Reading the interface between a nanobody and an SRPBCC protein

The target, an SRPBCC domain-containing protein from Bacillales, has this sequence: MLVPDIKHHVTLHAPIQQVWETVATSAGLVSWLMPNTFVQELGARFTMQSSPRGNWDGTIECEVVKLEAPNLLAFTWEGGGLTNLLVTIELTEQDGKTDVSLVHSGWTESTKAIRDMLDHGWVHHCFPRLAAQVEAS

The binder, a nanobody, starts from this sequence: QVQLQESGGGLVQPGGSLRLSCAASGSISSDYFMGWYRQAPGKQREPVAISFPDGGTTYAEPVKGRFTISRDNAQNKVYLQMNSLKPEDTAVYYCWLLELDRWSISWGQGTQVTVSS

In silico complex, binder last:
Amino acid sequence: MLVPDIKHHVTLHAPIQQVWETVATSAGLVSWLMPNTFVQELGARFTMQSSPRGNWDGTIECEVVKLEAPNLLAFTWEGGGLTNLLVTIELTEQDGKTDVSLVHSGWTESTKAIRDMLDHGWVHHCFPRLAAQVEAS
Amino acid sequence: QVQLQESGGGLVQPGGSLRLSCAASGSISSDYFMGWYRQAPGKQREPVAISFPDGGTTYAEPVKGRFTISRDNAQNKVYLQMNSLKPEDTAVYYCWLLELDRWSISWGQGTQVTVSS
């Protein structure tokens, strides 16, 4: 049983290649999302590190399932009782700015509380950091 | 401001070992990640190992079982023990530190590791 996807759209005042280098490299991802061992390769497995909760050590297991530079990255998200989640990031460039679409999908009624917490984190922590990173000089 | 200083790089034969260290100084928050990235010529900077604030660790796949990260919180240092070194480990190794309260990343200047016969 599924609940609505997390969906967000932001416009960043930076060219698409700069945004891509920030969203689709390990050093870029650590600046706005999480410490990670990301590899930009279709089928690559990597981890991201969140804060521990209860008996969970905070490790998120991921696999790159879509990769079309500089427009599309999607990876799976498993850990902390979560399975079958997918993050999809799409970039399009318009007039020297980059439109970012993020979808975090696969939520169910049993995971809705975690969904709502992560939705808050995307909006209030991650996207502001991403904007600051790519729009800073 | 946090400053990072790496040491321990050098030239070593395949199969050999090196130990890198990184000392953090300055005004550092109480909760931080530390770790190592590396960059070979013409390649993107890639993760190697991460040390968590709570003592946990993780490693990139190419180095699992060969490299060990450890941390001295009292001295704000991180170490990378590199065993069974291969030519493909040749890179500049960068220490990094992420402060959680501000989400502030600091990078070291890098130390060269060269694995060659």

The site centers on a helical stretch of the target, including S26, A27, V30 and S31, and the loop that follows, from M34 to T37. Target Q49, P52 and R129 lie at its margins. The binder meets it with all three of its CDR loops and with framework residues such as Y37, which hydrogen bonds to target S26. Numbering runs sequentially along each chain and follows no antibody scheme.

Every structure here, and every gain, loss or tie, is computed rather than measured. Each trial makes replacements in the binder and is compared with the parent sequence, meaning the best design up to that point.

What is the verdict on I50->V/F52->D? It is predicted to be highly detrimental. In the parent sequence these CDR2 residues rest against the target, I50 on its P35 and N36, and F52 on its Q49. The variant finds no reliable placement. It shortens one nonpolar side chain and trades the other for a charge, and either could be responsible.

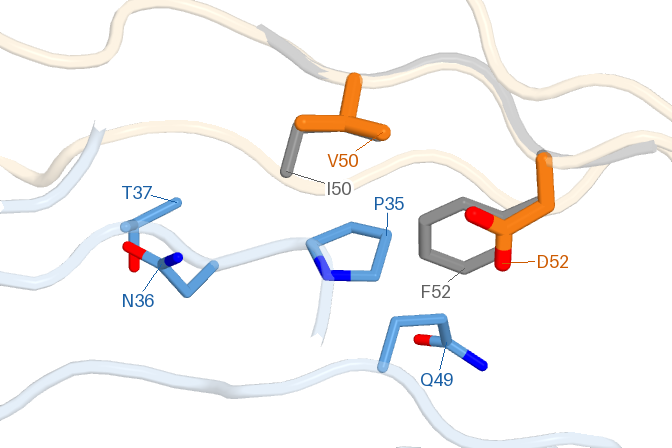
I50->V/F52->D is overlaid on the parent's pose near target P35, N36, T37 and Q49, with old side chains in gray, new ones in orange and target residues in blue. These views use one predicted model apiece and draw its polar contacts as dashes; the description keeps to bonds found in a majority of the models.

Is it true that L98->Y/I105->W would leave binding unaffected? No, predicted binding drops sharply. Both positions are in CDR3, where L98 touches target P35 and I105 covers target V30 and S31. With large aromatic rings at both, the complex cannot be modelled with confidence. Crowding is plausible, though the trial does not show where.

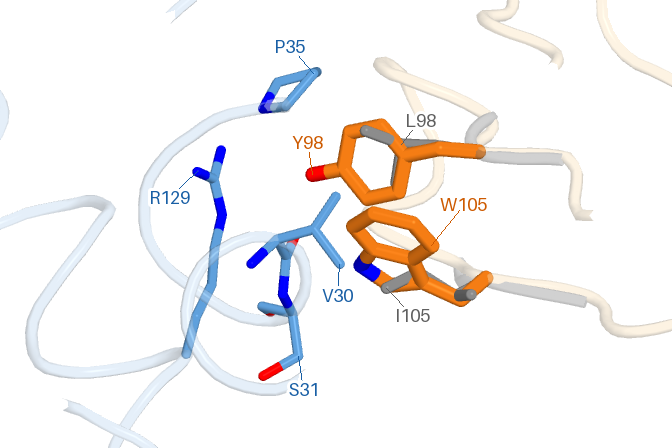
L98->Y/I105->W is overlaid on the parent's pose beside target V30, S31, P35 and R129.

Which direction does affinity move with D54->E/W103->Y? The prediction moves upward. In CDR2, D54 only grazes target P52, and E54 makes no lasting contact. In CDR3, W103 hydrogen bonds to the backbone of target V30 and S31 and lies against target S31, M34, P35 and R129. Y103 bonds instead to the backbone of target V30 and M34, and lies against target V30, S31, W32 and R129.

Both rings combine a broad face with a hydrogen bond donor, which suits exposed backbone carbonyls at the end of a helix. The contacts point toward position 103, but neither replacement is tested alone. Both enter the parent sequence.

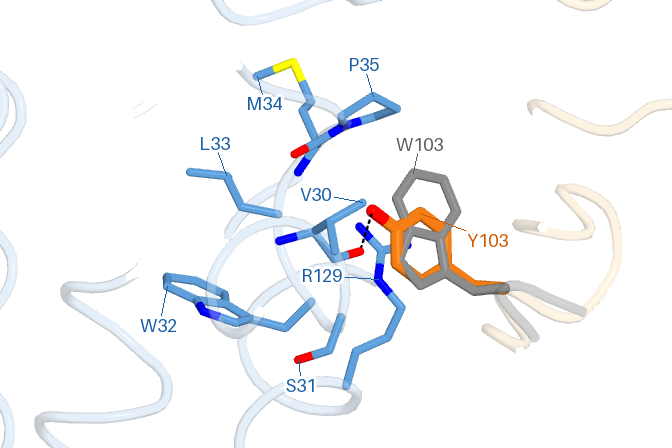
W103->Y is shown among target residues V30 to P35 and R129.

How would I50->V alone change engagement with the target? It greatly weakens the predicted engagement. Isoleucine reaches target P35 and N36, whereas valine, one carbon shorter, keeps no consistent contact. The extra reach appears important, and this replacement might have been enough to spoil the earlier pairing with F52->D.

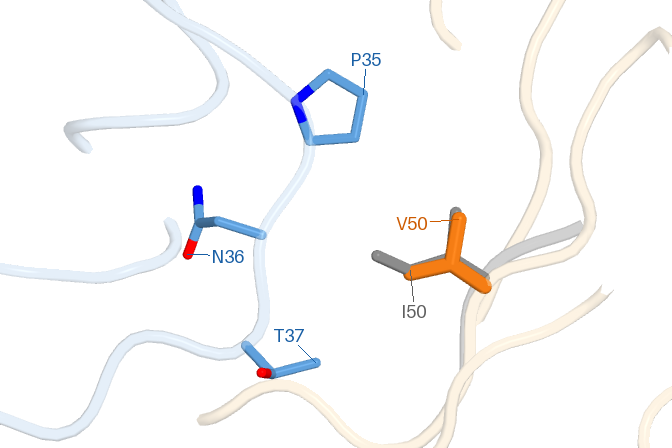
I50->V is shown beside target P35, N36 and T37.

What is the verdict on L98->V? The computed effect is strongly detrimental. Binder L98 leans on the ring of target P35, and with valine there is no dependable pose. Valine is also nonpolar, but it is shorter and branches closer to the backbone, so this position probably needs the right shape as well as a greasy surface.

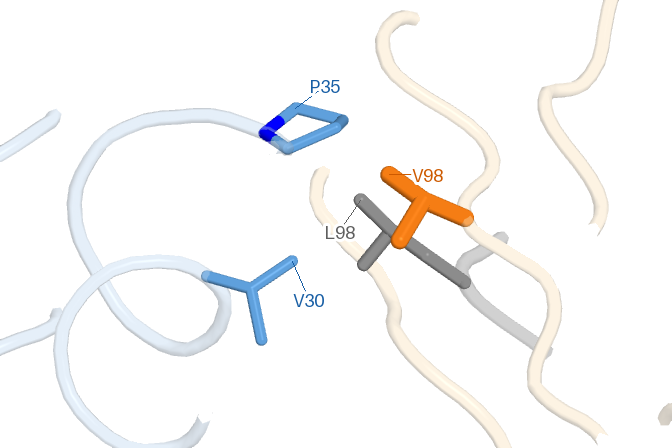
L98->V is shown with target V30 and P35.

Would binding be unaffected by F33->V/Y103->Q? No, it is predicted to fall steeply. F33, in CDR1, spans target P35 and Q49, while binder Y103 supplies packing and backbone hydrogen bonds around target V30 to M34. The variant has no convincing placement. Glutamine can still donate hydrogen bonds, but both aromatic faces are gone, and their contributions cannot be separated here.

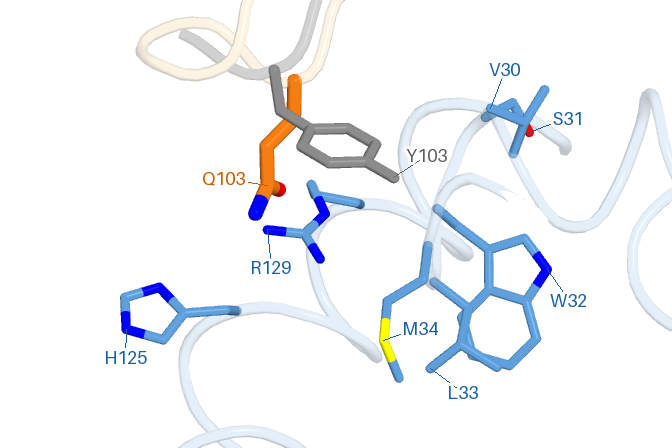
Y103->Q is overlaid on the parent's pose near target V30 to M34, H125 and R129.

Which way does affinity go with I50->N/Y59->M? It goes far downward in the prediction. In CDR2, I50 loses the nonpolar side chain that meets target P35 and N36, and Y59 loses a ring that merely brushes target T37. No trustworthy complex emerges. Given the result with valine, position 50 is the likelier cause, although methionine at 59 is never tried alone.

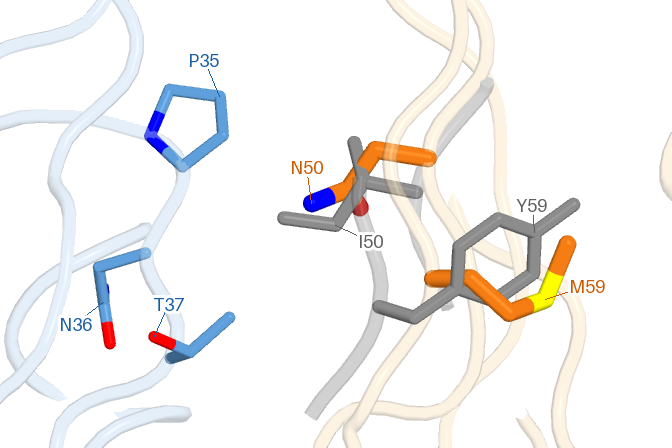
I50->N/Y59->M is shown near target P35, N36 and T37.

How would Y103->R alter engagement? Modelled engagement becomes much weaker. The binder's tyrosine fits against target V30, S31, W32 and R129 and bonds to nearby backbone, while arginine yields no settled pose. Arginine has donors to spare, so donors alone seem insufficient. Losing the ring and bringing a positive charge near target R129 may both contribute.

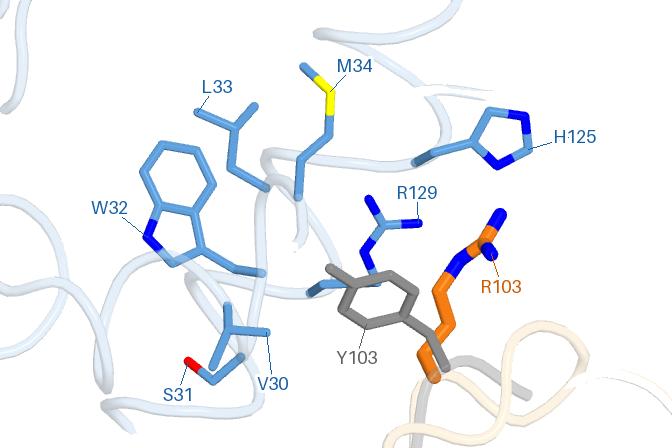
Y103->R is overlaid on the parent's pose by target V30 to M34, H125 and R129.

What is the verdict on I50->W/Y103->E? The pair is predicted to be very detrimental. A bulky ring replaces the binder's isoleucine at target P35 and N36, and an acid replaces its tyrosine at the helix end. The binder's position becomes uncertain. Glutamate might in principle pair with target R129, but it has no ring and cannot ordinarily donate to backbone carbonyls. Tryptophan may also be too large for its place.

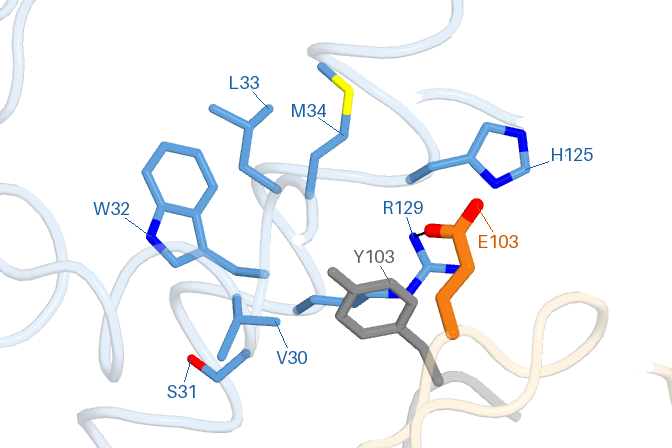
Y103->E is shown with target V30 to M34, H125 and R129.

Is it true that I105->L would leave binding as it is? No, predicted binding rises greatly. In the current parent sequence, binder I105 touches only target V30, whereas L105 reaches both V30 and S31. Binder W96 meanwhile loses its contact with target V30. The two side chains are the same size, so leucine's more distant branch point presumably fits the helix surface better, though this small shift in contacts hardly explains so large a gain. L105 joins the parent sequence.

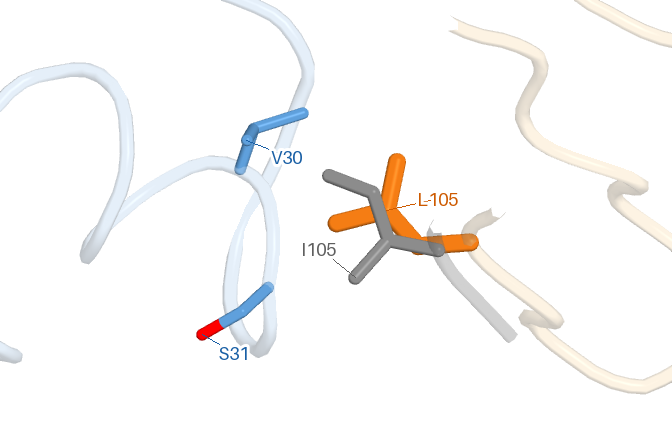
I105->L is shown against target V30 and S31.

Which direction does affinity take with F52->T/L105->T? Computed affinity moves far downward. Binder T52 only skims target Q49, and T105 only skims target V30 and S31, where the larger residues made firm contact. Binder W96 regains target V30, but Y103 stops packing against it, and framework R45 leaves target A27. Threonine is probably too short and polar to stand in for leucine, although position 52 may share the blame.

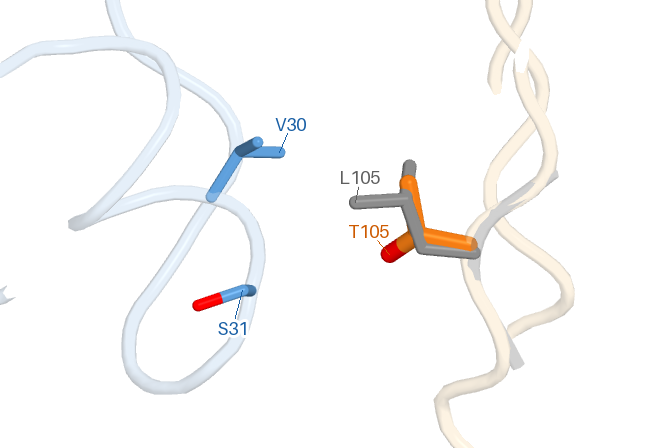
L105->T is shown beside target V30 and S31.

How would F33->H/Y59->K affect engagement? It weakens the predicted engagement. Binder H33 keeps target P35 but loses Q49, and K59 lacks even the tyrosine's faint contact with target T37. Binder W96 again picks up target V30. The smaller, more polar ring may span the site less well, but the lysine could also matter.

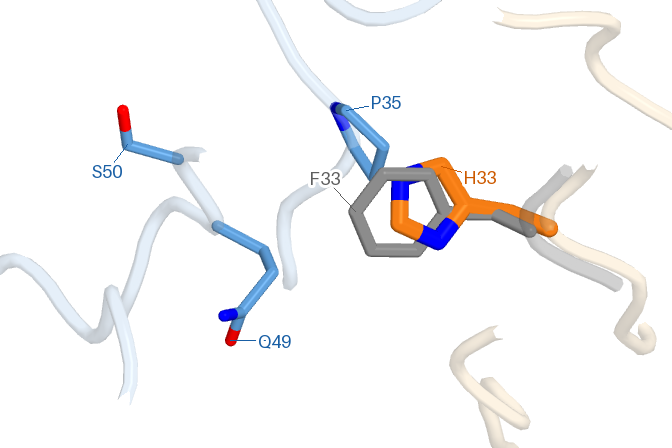
F33->H is shown near target P35, Q49 and S50.

What is the verdict on F33->Y/Y103->W? It is detrimental in the prediction. Binder Y33 retains phenylalanine's contacts with target P35 and Q49. Binder Y103, which in this parent bonds to the backbone of target V30, L33 and M34, gives way to a tryptophan bonding to that of V30 and S31. Its packing shifts from target V30, S31 and W32 toward L33, M34 and P35, keeping R129, and binder W96 gains target V30. These contacts do not clearly explain the decline.

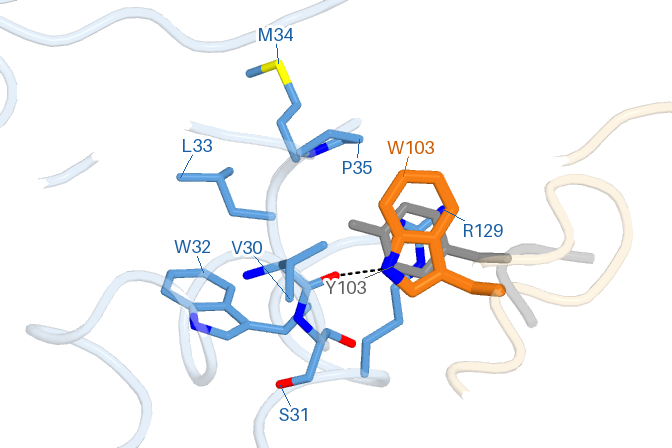
Y103->W is shown among target V30 to P35 and R129.

Would F52->N/Y103->W leave binding unchanged? No, binding is predicted to rise. Binder W103 makes the same contacts as in the previous trial. Binder N52 meets target P52, where phenylalanine met target Q49. That glutamine now touches binder I50 and T58 and forms a hydrogen bond with T58, while binder R45 loses target A27.

Removing the phenyl ring may let CDR2 settle around target Q49. Since W103 appears in both a loss and a gain, its partner replacement seems to matter, though N52 is never tested alone. Both replacements pass into the parent sequence.

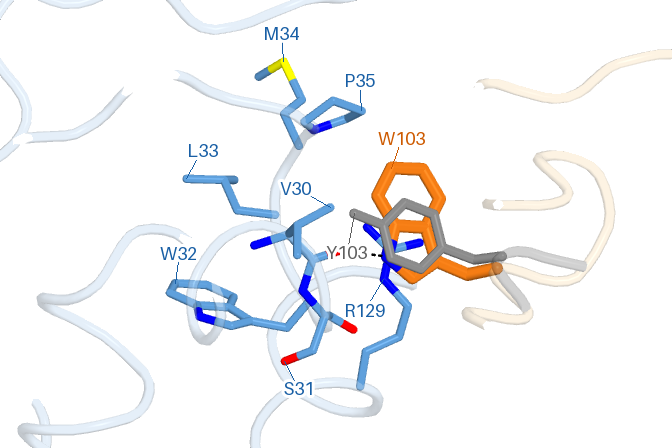
Y103->W is shown with target V30 to P35 and R129.

Which direction does affinity move with L100->F/W103->F? The prediction stays about where it is. At binder position 100, in CDR3, either side chain just brushes target S51. Binder F103 gives up tryptophan's backbone hydrogen bonds but nestles against target V30, S31, W32, L33 and R129. This suggests that aromatic packing can make up for those bonds, unless F100 is masking a cost. The parent sequence is retained.

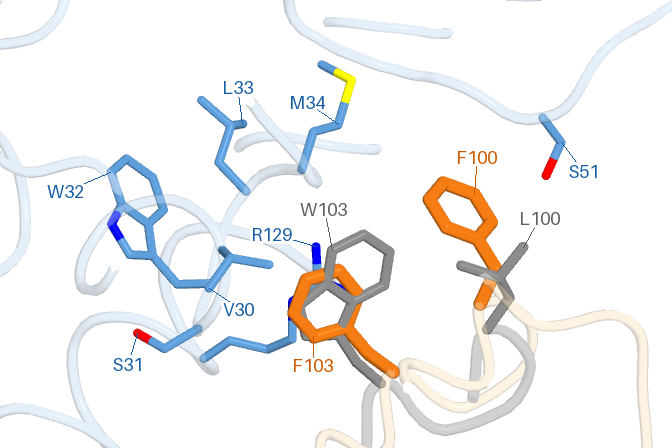
L100->F/W103->F is shown near target V30 to M34, S51 and R129.

The best design overall carries F52->N/D54->E/I105->L, with position 103 back at its original tryptophan. It has a confidently modelled interface and is predicted to bind far better than the starting design.

Its sequence is: QVQLQESGGGLVQPGGSLRLSCAASGSISSDYFMGWYRQAPGKQREPVAISNPEGGTTYAEPVKGRFTISRDNAQNKVYLQMNSLKPEDTAVYYCWLLELDRWSLSWGQGTQVTVSS

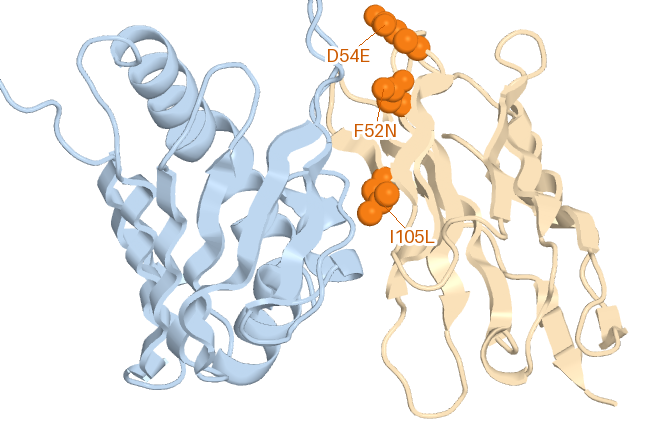
The whole final complex shows the target in pale blue, the binder in pale orange and the side chains that differ from the start as orange spheres.

The predictions favor a binder that surrounds target P35 with well-fitted nonpolar side chains. Binder I50 and L98 have the clearest support, since valine at either position is costly by itself. F33 and W96 complete that cluster, and no variant replacing F33 improves on its parent. Against target V30 and S31, the predictions favor leucine at binder position 105. At position 103 they favor an aromatic ring lying between the helix end and target R129, with tryptophan, tyrosine and phenylalanine all appearing in competitive designs.

Toward the edge, the best design has a small polar N52 and an E54 beside target P52, with T58 hydrogen bonding to target Q49. Its framework adds hydrogen bonds from Y37 to target S26 and from Q44 to target E21, neither of which the trials test. The predictions argue against shortening binder positions 50 and 98 and against a charged or nonaromatic residue at 103. Less certainly, because the evidence comes from paired replacements, they also discourage bulky rings at 50, 98 and 105, and small polar residues at 50 and 105.